The nanobody covered a patch of β-strand on HisH, a subunit of imidazole glycerol phosphate synthase from Archaeoglobus fulgidus, together with the loops and helices beside it. This surface offered an aromatic center bordered by polar and charged side chains. Nothing was measured in the laboratory; all structures and binding effects were computed.

Target sequence: MIAIVNYGVGNLKSISKALETVGAKVSVTSDPEKIKCASGVVFPGVGAFKSAIEKLNLIRDVIDSLEVPILGICLGMQLFATESTEGGVYRGLDYIPGRVVRFPPSVGKVPHMGWNTLKITREAEILDGVESGEFVYFVHSYYMQTDDEFVISKTDYGIDFPSGVERENYIGFQFHPEKSGKVGLRILENFVNIVKR

Starting nanobody sequence: EVQLLESGGGEVQPGGSLRLSCAASGFTISNNPMSWYRQAPGKQREWVSTILSDGETRYAESVKGRFTISRDNAKNTLYLQMSSLRAEDTAVYYCATIIGEDPDDLLNGKNYWGQGTLVTVKP

Folding the sequences together gives this model.
């Protein structure tokens, strides 16, 4: 059973439905006991960094103890960083060393919204069957800066930013797999397969 | 009905040039990302280049500096200008797009492909 962590805001229907479609049994929950017992955990991409990190800090001991696969989507990926500059300067979970910053005005339109391509930079089980040049759906004003050793894919939007990261049991994507059609469903199916190992 | 029709392929000597065209119908190319892919015999399909809806361009490392993606919005046509061609550029070239902006739909983003045009660079 995969737990989707509910930070108390947003609509989690799309990620829940997408995971069920690829064969997962899911529970949307904020209950730390359910999260602790899950076979995999999803940090969804809804809400603001500050309010999400405040909610997660209330159950920090539980989420820090998780050794199951954890998937962070959009905001959920950004929560893995050391800190974020969204709405102020806030400390993240520090699971993947890095810093979340706003796109510079020189990229053009912010937020980055719509279809863009992936450049696969490292083999990873989560990206099995996904090739460079495939389209995925983005909607974000901030991106994560991190070391290349953690980066499994990049995307160019005026700058070349990490669109996928992986460290230990933490996997993160800046795009929304649940909104990215067949490619997104393939990534979620890969996550379910990782969880079931 | 969305359709993509490639043309401009053919035989060329090493160092030569070709321009591929992709005529699009059933959608507006300036509102969607457009890509070129290629597939050599016995190999997996390979991304070549993308032009985003805002006009920004991207290239695979293997073609950077030799190929130029562009579009003519008035003709609803995508182009790939290829120069300094090499034997390893021999492939069937496909244009592709993705259409859909309903993020609440699990099938958000439907991929469309042309039938391809063959480019042969003589050894």

Residues were numbered sequentially along each chain, not by an antibody scheme. Each candidate was built from and compared with the template, the best design up to that point.

The first candidate carried Gly100Ala in CDR3, where the glycine backbone had hydrogen-bonded to target Trp115. It was predicted to bind more loosely than the template. No reliable pose emerged, but the result suggested that even a methyl group crowded the loop or restricted its backbone.

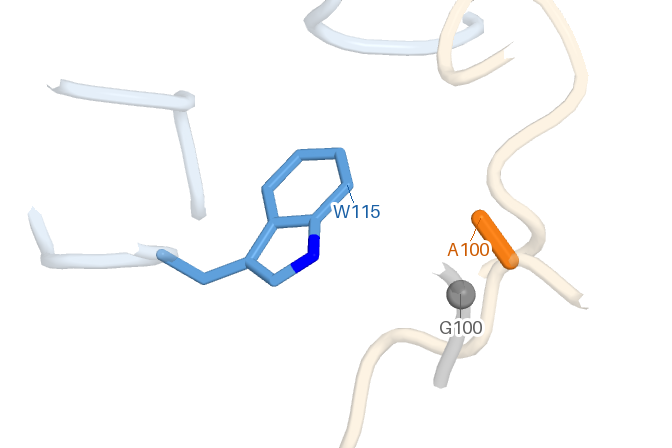
Gly100Ala beside target Trp115, with the old side chain gray, the new one orange and target residues blue. The close-ups each come from a single predicted structure, whose polar contacts are dashed; the discussion ignores those that don't recur across predictions.

Leu52Val shortened a CDR2 side chain that had rested against target Asn116. It showed a large loss in predicted affinity. Its contacts could not be assigned; valine, which branches closer to the backbone, may have lacked the reach of leucine.

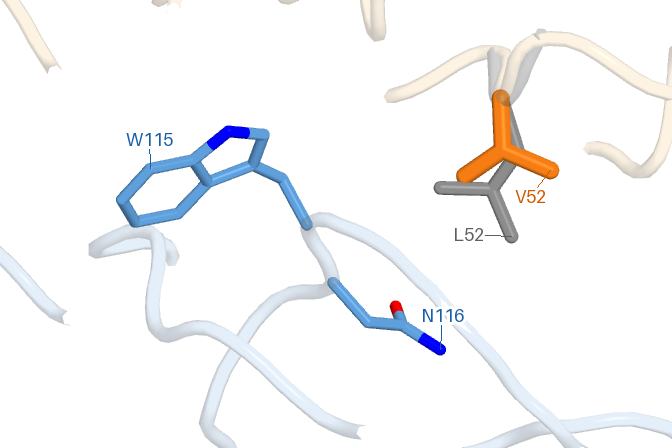
Leu52Val laid onto the template pose, with target Trp115 and Asn116.

Ile98Trp + Leu106Glu altered two CDR3 residues, the isoleucine lying against target Trp115 and Phe135 and the leucine against target Lys17 and Ala18. The pair was expected to make a far looser binder. The pose was uncertain, and either added bulk or added charge could have been responsible.

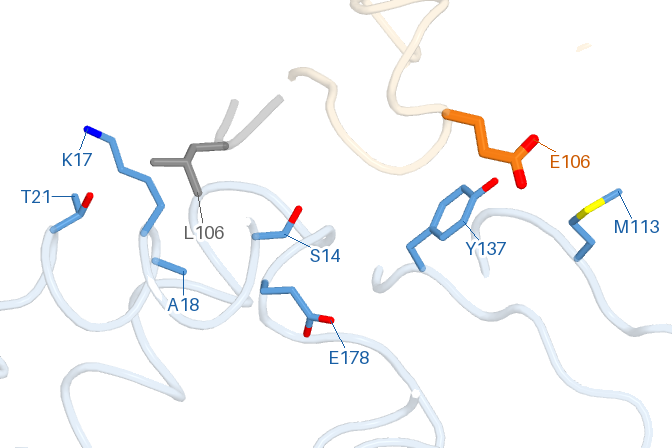
Leu106Glu laid onto the template pose, with target residues including Lys17, Ala18 and Glu178.

Gly100Tyr placed an aromatic ring on the residue whose backbone had bonded to target Trp115. Following this replacement, modelled binding was much weaker. No dependable contacts were obtained, although a heavier penalty than with alanine was consistent with limited room.

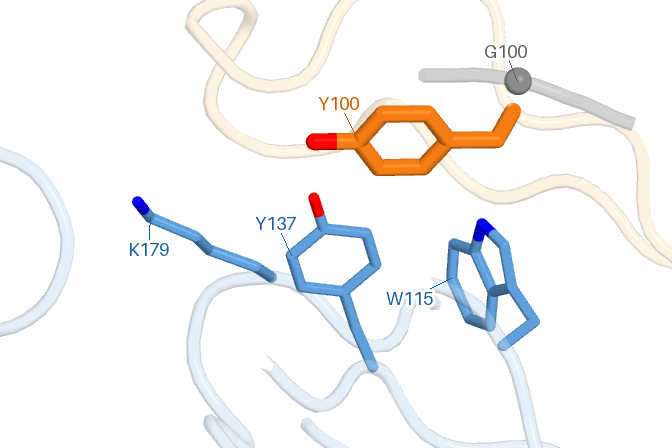
Gly100Tyr with target Trp115, Tyr137 and Lys179.

Pro103Glu replaced a CDR3 proline whose backbone had accepted a hydrogen bond from target Lys179. The nanobody was predicted to hold the target less tightly. Its placement was unresolved. Glutamate retains the backbone carbonyl, so the cost may have come from losing the ring that stiffened the loop.

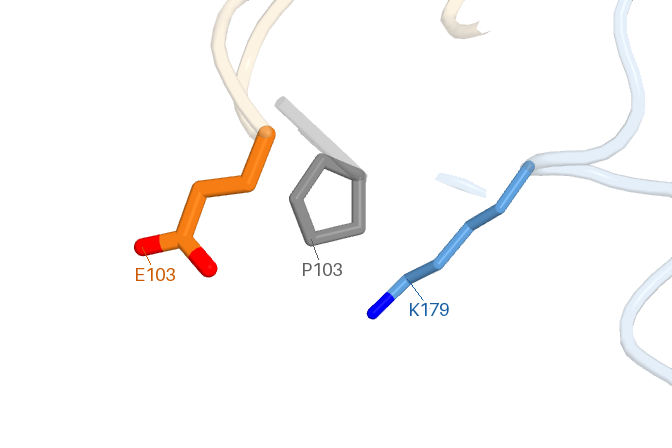
Pro103Glu with target Lys179.

Leu106Ser put a small polar residue where leucine had met Lys17 and Ala18 on a target helix. This appeared to leave computed affinity far lower. No clear pose resulted, but serine probably could not replace the nonpolar contact with the alanine and the lysine's hydrocarbon stem.

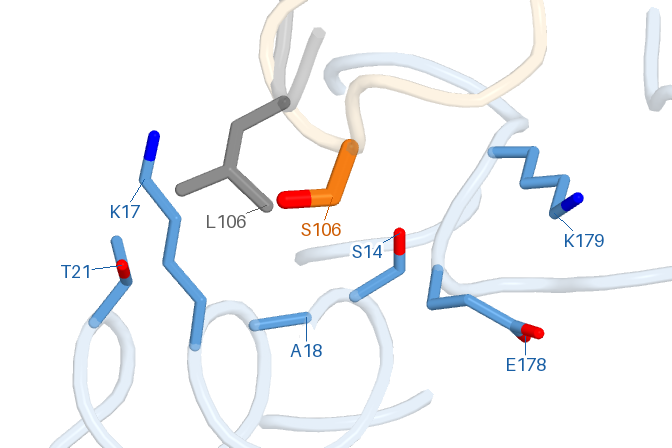
Leu106Ser with target residues including Lys17, Ala18 and Thr21.

Asn108Ala trimmed a CDR3 residue that had leaned on target Trp115 and hydrogen-bonded to the backbones of target Lys179 and Gly181. The prediction was for looser binding than the template. The new geometry was undetermined, though removing the amide would have eliminated the side-chain bond to Lys179.

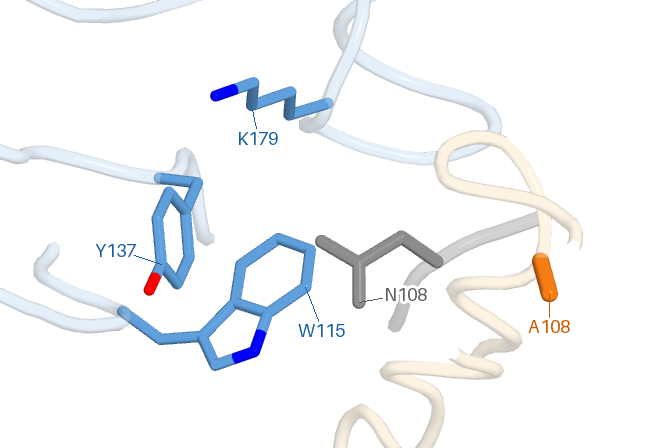
Asn108Ala with target Trp115, Tyr137 and Lys179.

Pro103Asp tried a shorter acidic residue at the backbone contact with target Lys179. This candidate registered a loss in predicted affinity and gave no trustworthy pose. As with glutamate, a negative charge near the lysine apparently did not compensate for the missing proline.

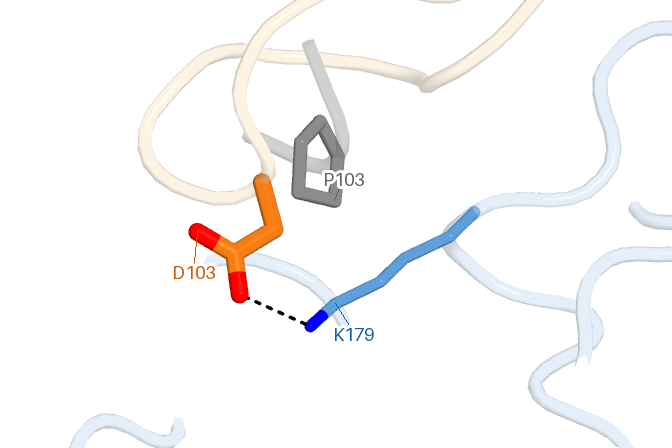
Pro103Asp with target Lys179.

Thr97Trp enlarged a residue at the base of CDR3 that had only grazed target Phe135. It was expected to make the nanobody a much looser binder. The contacts did not explain this, and no firm pose was found; the indole may have disturbed the loop's footing.

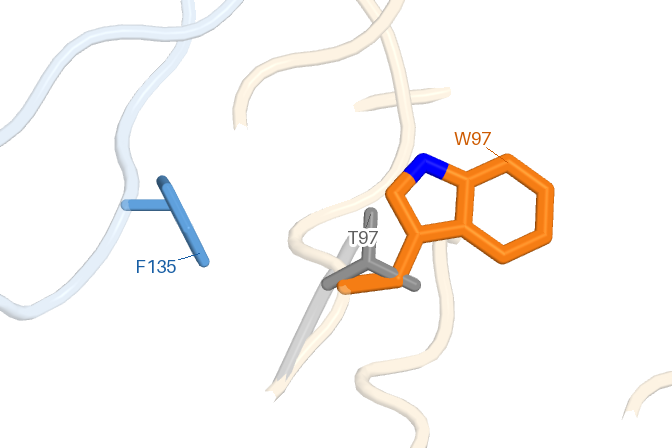
Thr97Trp laid onto the template pose, with target Phe135.

Leu106Glu was next examined alone, replacing the leucine against target Lys17 and Ala18. After this change, the nanobody was predicted to bind far more weakly, with no settled pose. Together with serine, glutamate pointed to a need for hydrophobic bulk despite the nearby lysine. It could also account for the earlier double replacement, leaving the effect of Ile98Trp unknown.

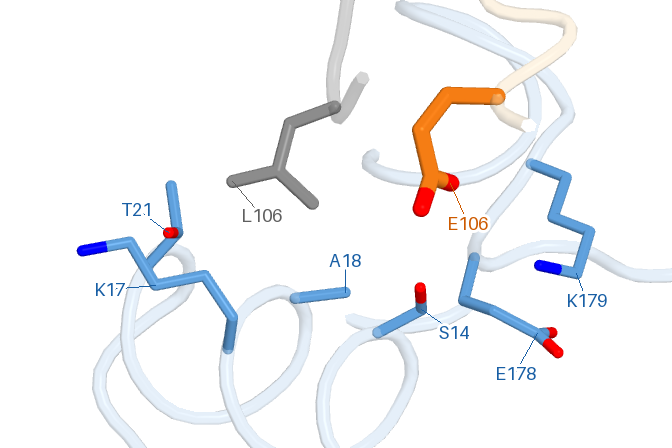
Leu106Glu laid onto the template pose, with target residues including Lys17, Ala18 and Glu178.

Pro103Phe introduced a large hydrophobic residue at the backbone bond to target Lys179. The modelled nanobody held the target much less tightly and could not be placed reliably. Since acidic and aromatic replacements all fell short, proline's compact, constrained shape seemed to matter more than hydrophobicity.

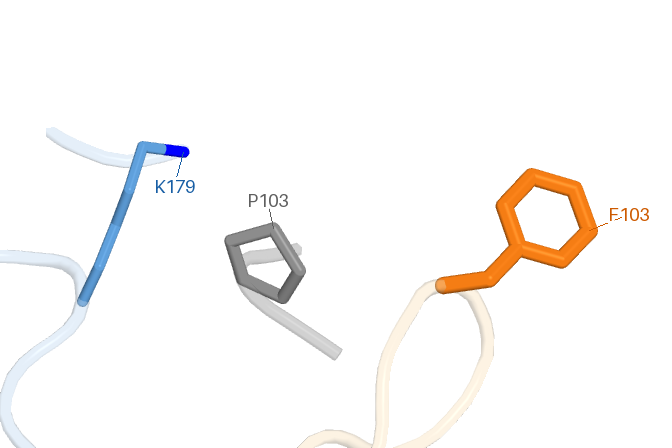
Pro103Phe laid onto the template pose, with target Lys179.

Arg58Lys changed a CDR2 arginine that had lain against target Asp156, forming a salt bridge with its side chain and a hydrogen bond with its backbone. Predicted affinity came out higher. Lysine kept the backbone bond and added hydrogen bonds to target Asn116 and Thr117, while the salt bridge disappeared, as did the contact of binder Trp47 with target Ser132. The compact ammonium group probably fitted among these polar groups better than the broad guanidinium. This candidate became the template.

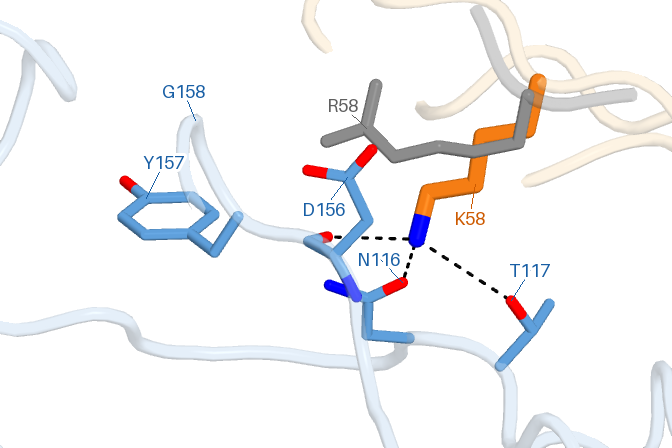
Arg58Lys with target residues including Asn116, Thr117 and Asp156.

Glu56Tyr replaced a CDR2 glutamate that had sat near the like charge of target Asp156. The candidate was predicted to bind far more tightly than the template. Tyrosine lay along target Asp156, Tyr157 and Gly158, hydrogen-bonding to the aspartate and to the glycine backbone. Target Tyr157 also gained contact with binder Leu52 and a hydrogen bond with binder Asp54. Relief of repulsion and the new contacts probably both contributed, and Tyr56 was carried forward with Lys58.

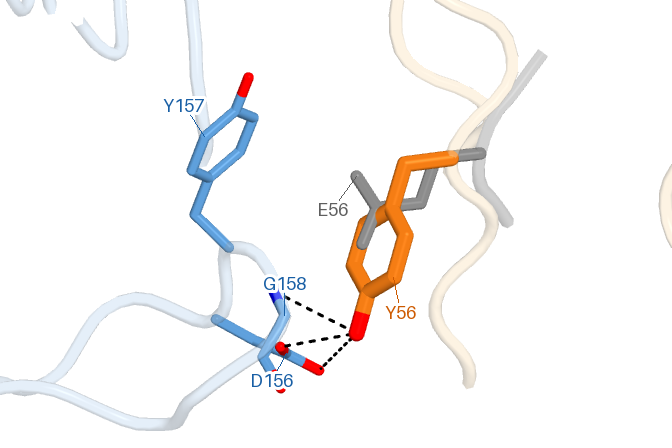
Glu56Tyr with target Asp156, Tyr157 and Gly158.

Ser35Phe + Gly100His enlarged a CDR1 serine and the CDR3 glycine, which in this template only brushed target Phe135 and Trp115, respectively. The computed result was a large loss in affinity, without a credible pose. Histidine fitted the pattern of poorly tolerated side chains at position 100, but its effect could not be separated from that of phenylalanine.

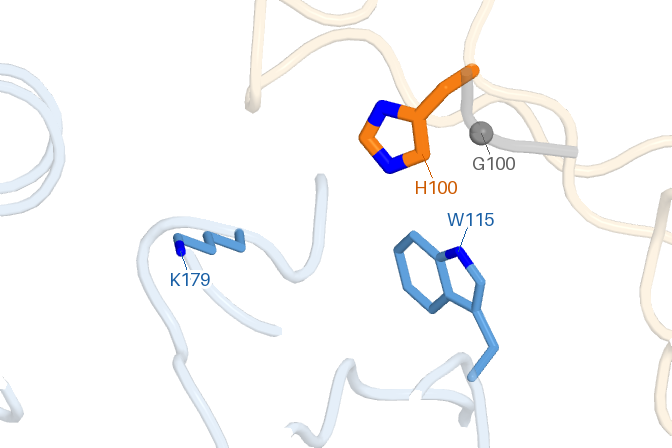
Gly100His with target Trp115 and Lys179.

Tyr56Phe + Thr97Glu removed the hydroxyl from the ring bonded to target Asp156 and Gly158, and added charge at the marginal contact with target Phe135. The combination was expected to produce a far looser binder. Its contacts were unresolved; lost hydrogen bonds and a poorly accommodated carboxylate were both plausible causes.

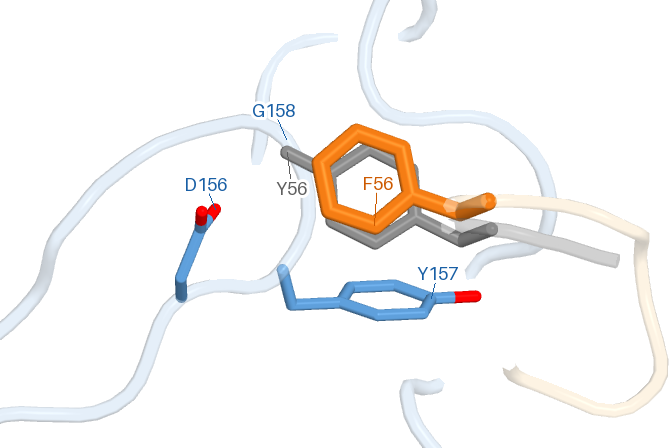
Tyr56Phe laid onto the template pose, with target Asp156, Tyr157 and Gly158.

Asn108Trp + Gly109Met replaced the asparagine that engaged target Trp115, Lys179 and Gly181, along with a glycine that lightly touched Trp115 and Gly181. With both in place, predicted binding was much weaker. Methionine settled against Trp115, but the new tryptophan found no lasting contact, and binder Pro103 no longer rested on Lys179. Losing the asparagine's hydrogen bonds may have outweighed any added packing, although neither replacement was tested alone.

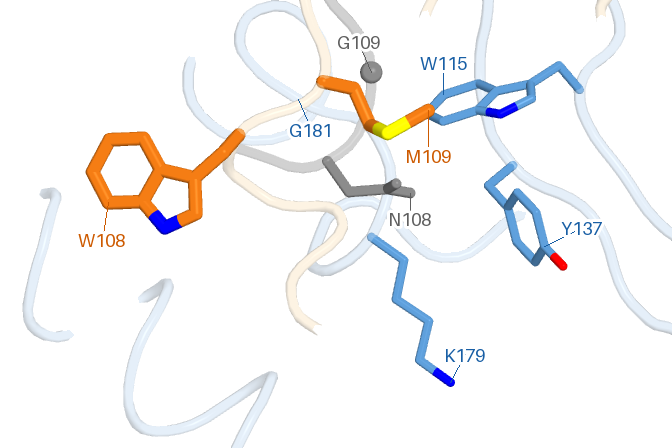
Asn108Trp + Gly109Met with target Trp115, Tyr137, Lys179 and Gly181.

Asp54Asn + Gly109Ala neutralized the CDR2 residue bonded to target Tyr157 and added a methyl group to the glycine that skimmed target Trp115 and Gly181. The nanobody was predicted to hold the target more tightly. Asn54 kept the hydrogen bond, and Ala109 pressed against Trp115. Binder Leu106 gained contacts with target Trp115, Tyr137 and Lys179, whereas binder Pro103 lost its packing against the latter two and binder Asp104 lost its salt bridge to Lys179. CDR3 appeared to have reseated, but the benefit could not be assigned to either replacement. Both entered the template.

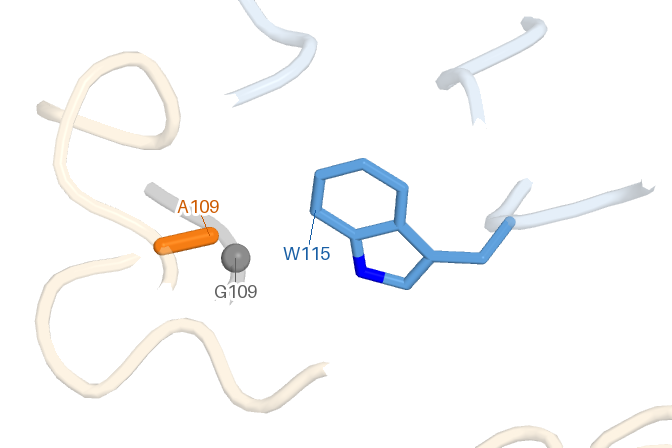
Gly109Ala with target Trp115.

Tyr56Ser + Asn111Phe removed the ring lying along target Asp156, Tyr157 and Gly158, and enlarged a CDR3 residue that scarcely reached target Phe135. The pair appeared to leave computed affinity far lower, and the pose was indeterminate. Serine was probably too short to reproduce the tyrosine's contacts, though phenylalanine may also have contributed.

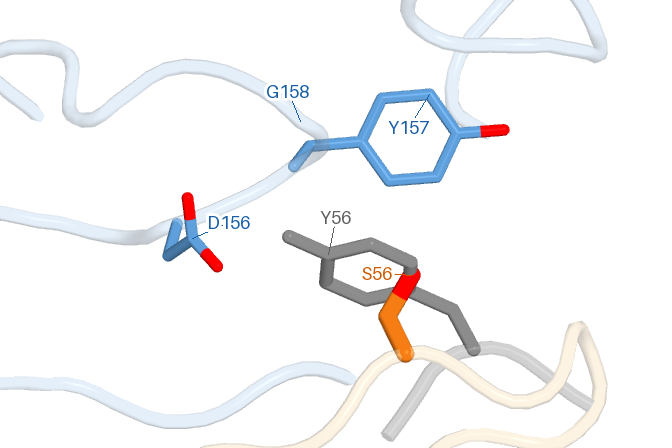
Tyr56Ser with target Asp156, Tyr157 and Gly158.

The best design overall carried Asp54Asn + Glu56Tyr + Arg58Lys + Gly109Ala. It ranked far above the starting nanobody in predicted binding, and its interface was modelled with confidence.

Final nanobody sequence: EVQLLESGGGEVQPGGSLRLSCAASGFTISNNPMSWYRQAPGKQREWVSTILSNGYTKYAESVKGRFTISRDNAKNTLYLQMSSLRAEDTAVYYCATIIGEDPDDLLNAKNYWGQGTLVTVKP

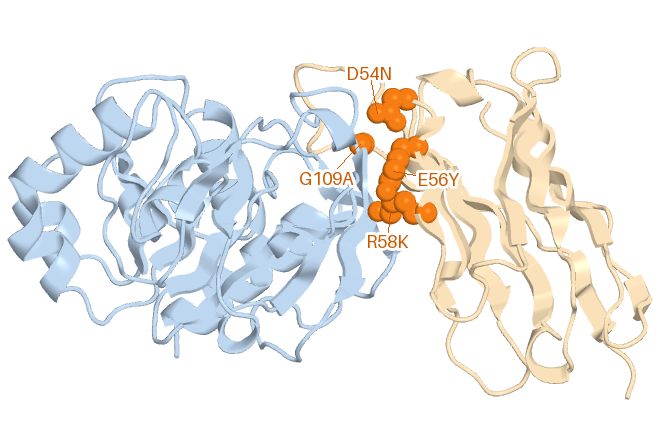
The whole final complex, with the target pale blue, the binder pale orange and side chains differing from the start shown as orange spheres.

Taken together, the predictions favored modest nonpolar side chains over the target's aromatic center. Binder Pro33 and Ile98 covered target Trp115 and Phe135, with Leu106 and Ala109 also meeting Trp115. In the final model, Leu106 made the backbone bond to target Gly181 that binder Asn108 had originally supplied, binder Leu107 lay against target Ala18, Glu178 and Leu185, and binder Asp105 paired with target Lys17. Framework residues Tyr37 and Trp47 rested on target Gly133.

Along the polar border, the predictions favored a CDR2 with tyrosine at position 56 against target Asp156 to Gly158, lysine at 58 linking target Asn116, Thr117 and the Asp156 backbone, leucine at 52, and a hydrogen-bonding partner for target Tyr157 at 54. They argued against an acidic residue at binder position 56, a shorter side chain at 52, polar residues at 106, tryptophan at 97, and every tested replacement of Gly100, Pro103 or Asn108.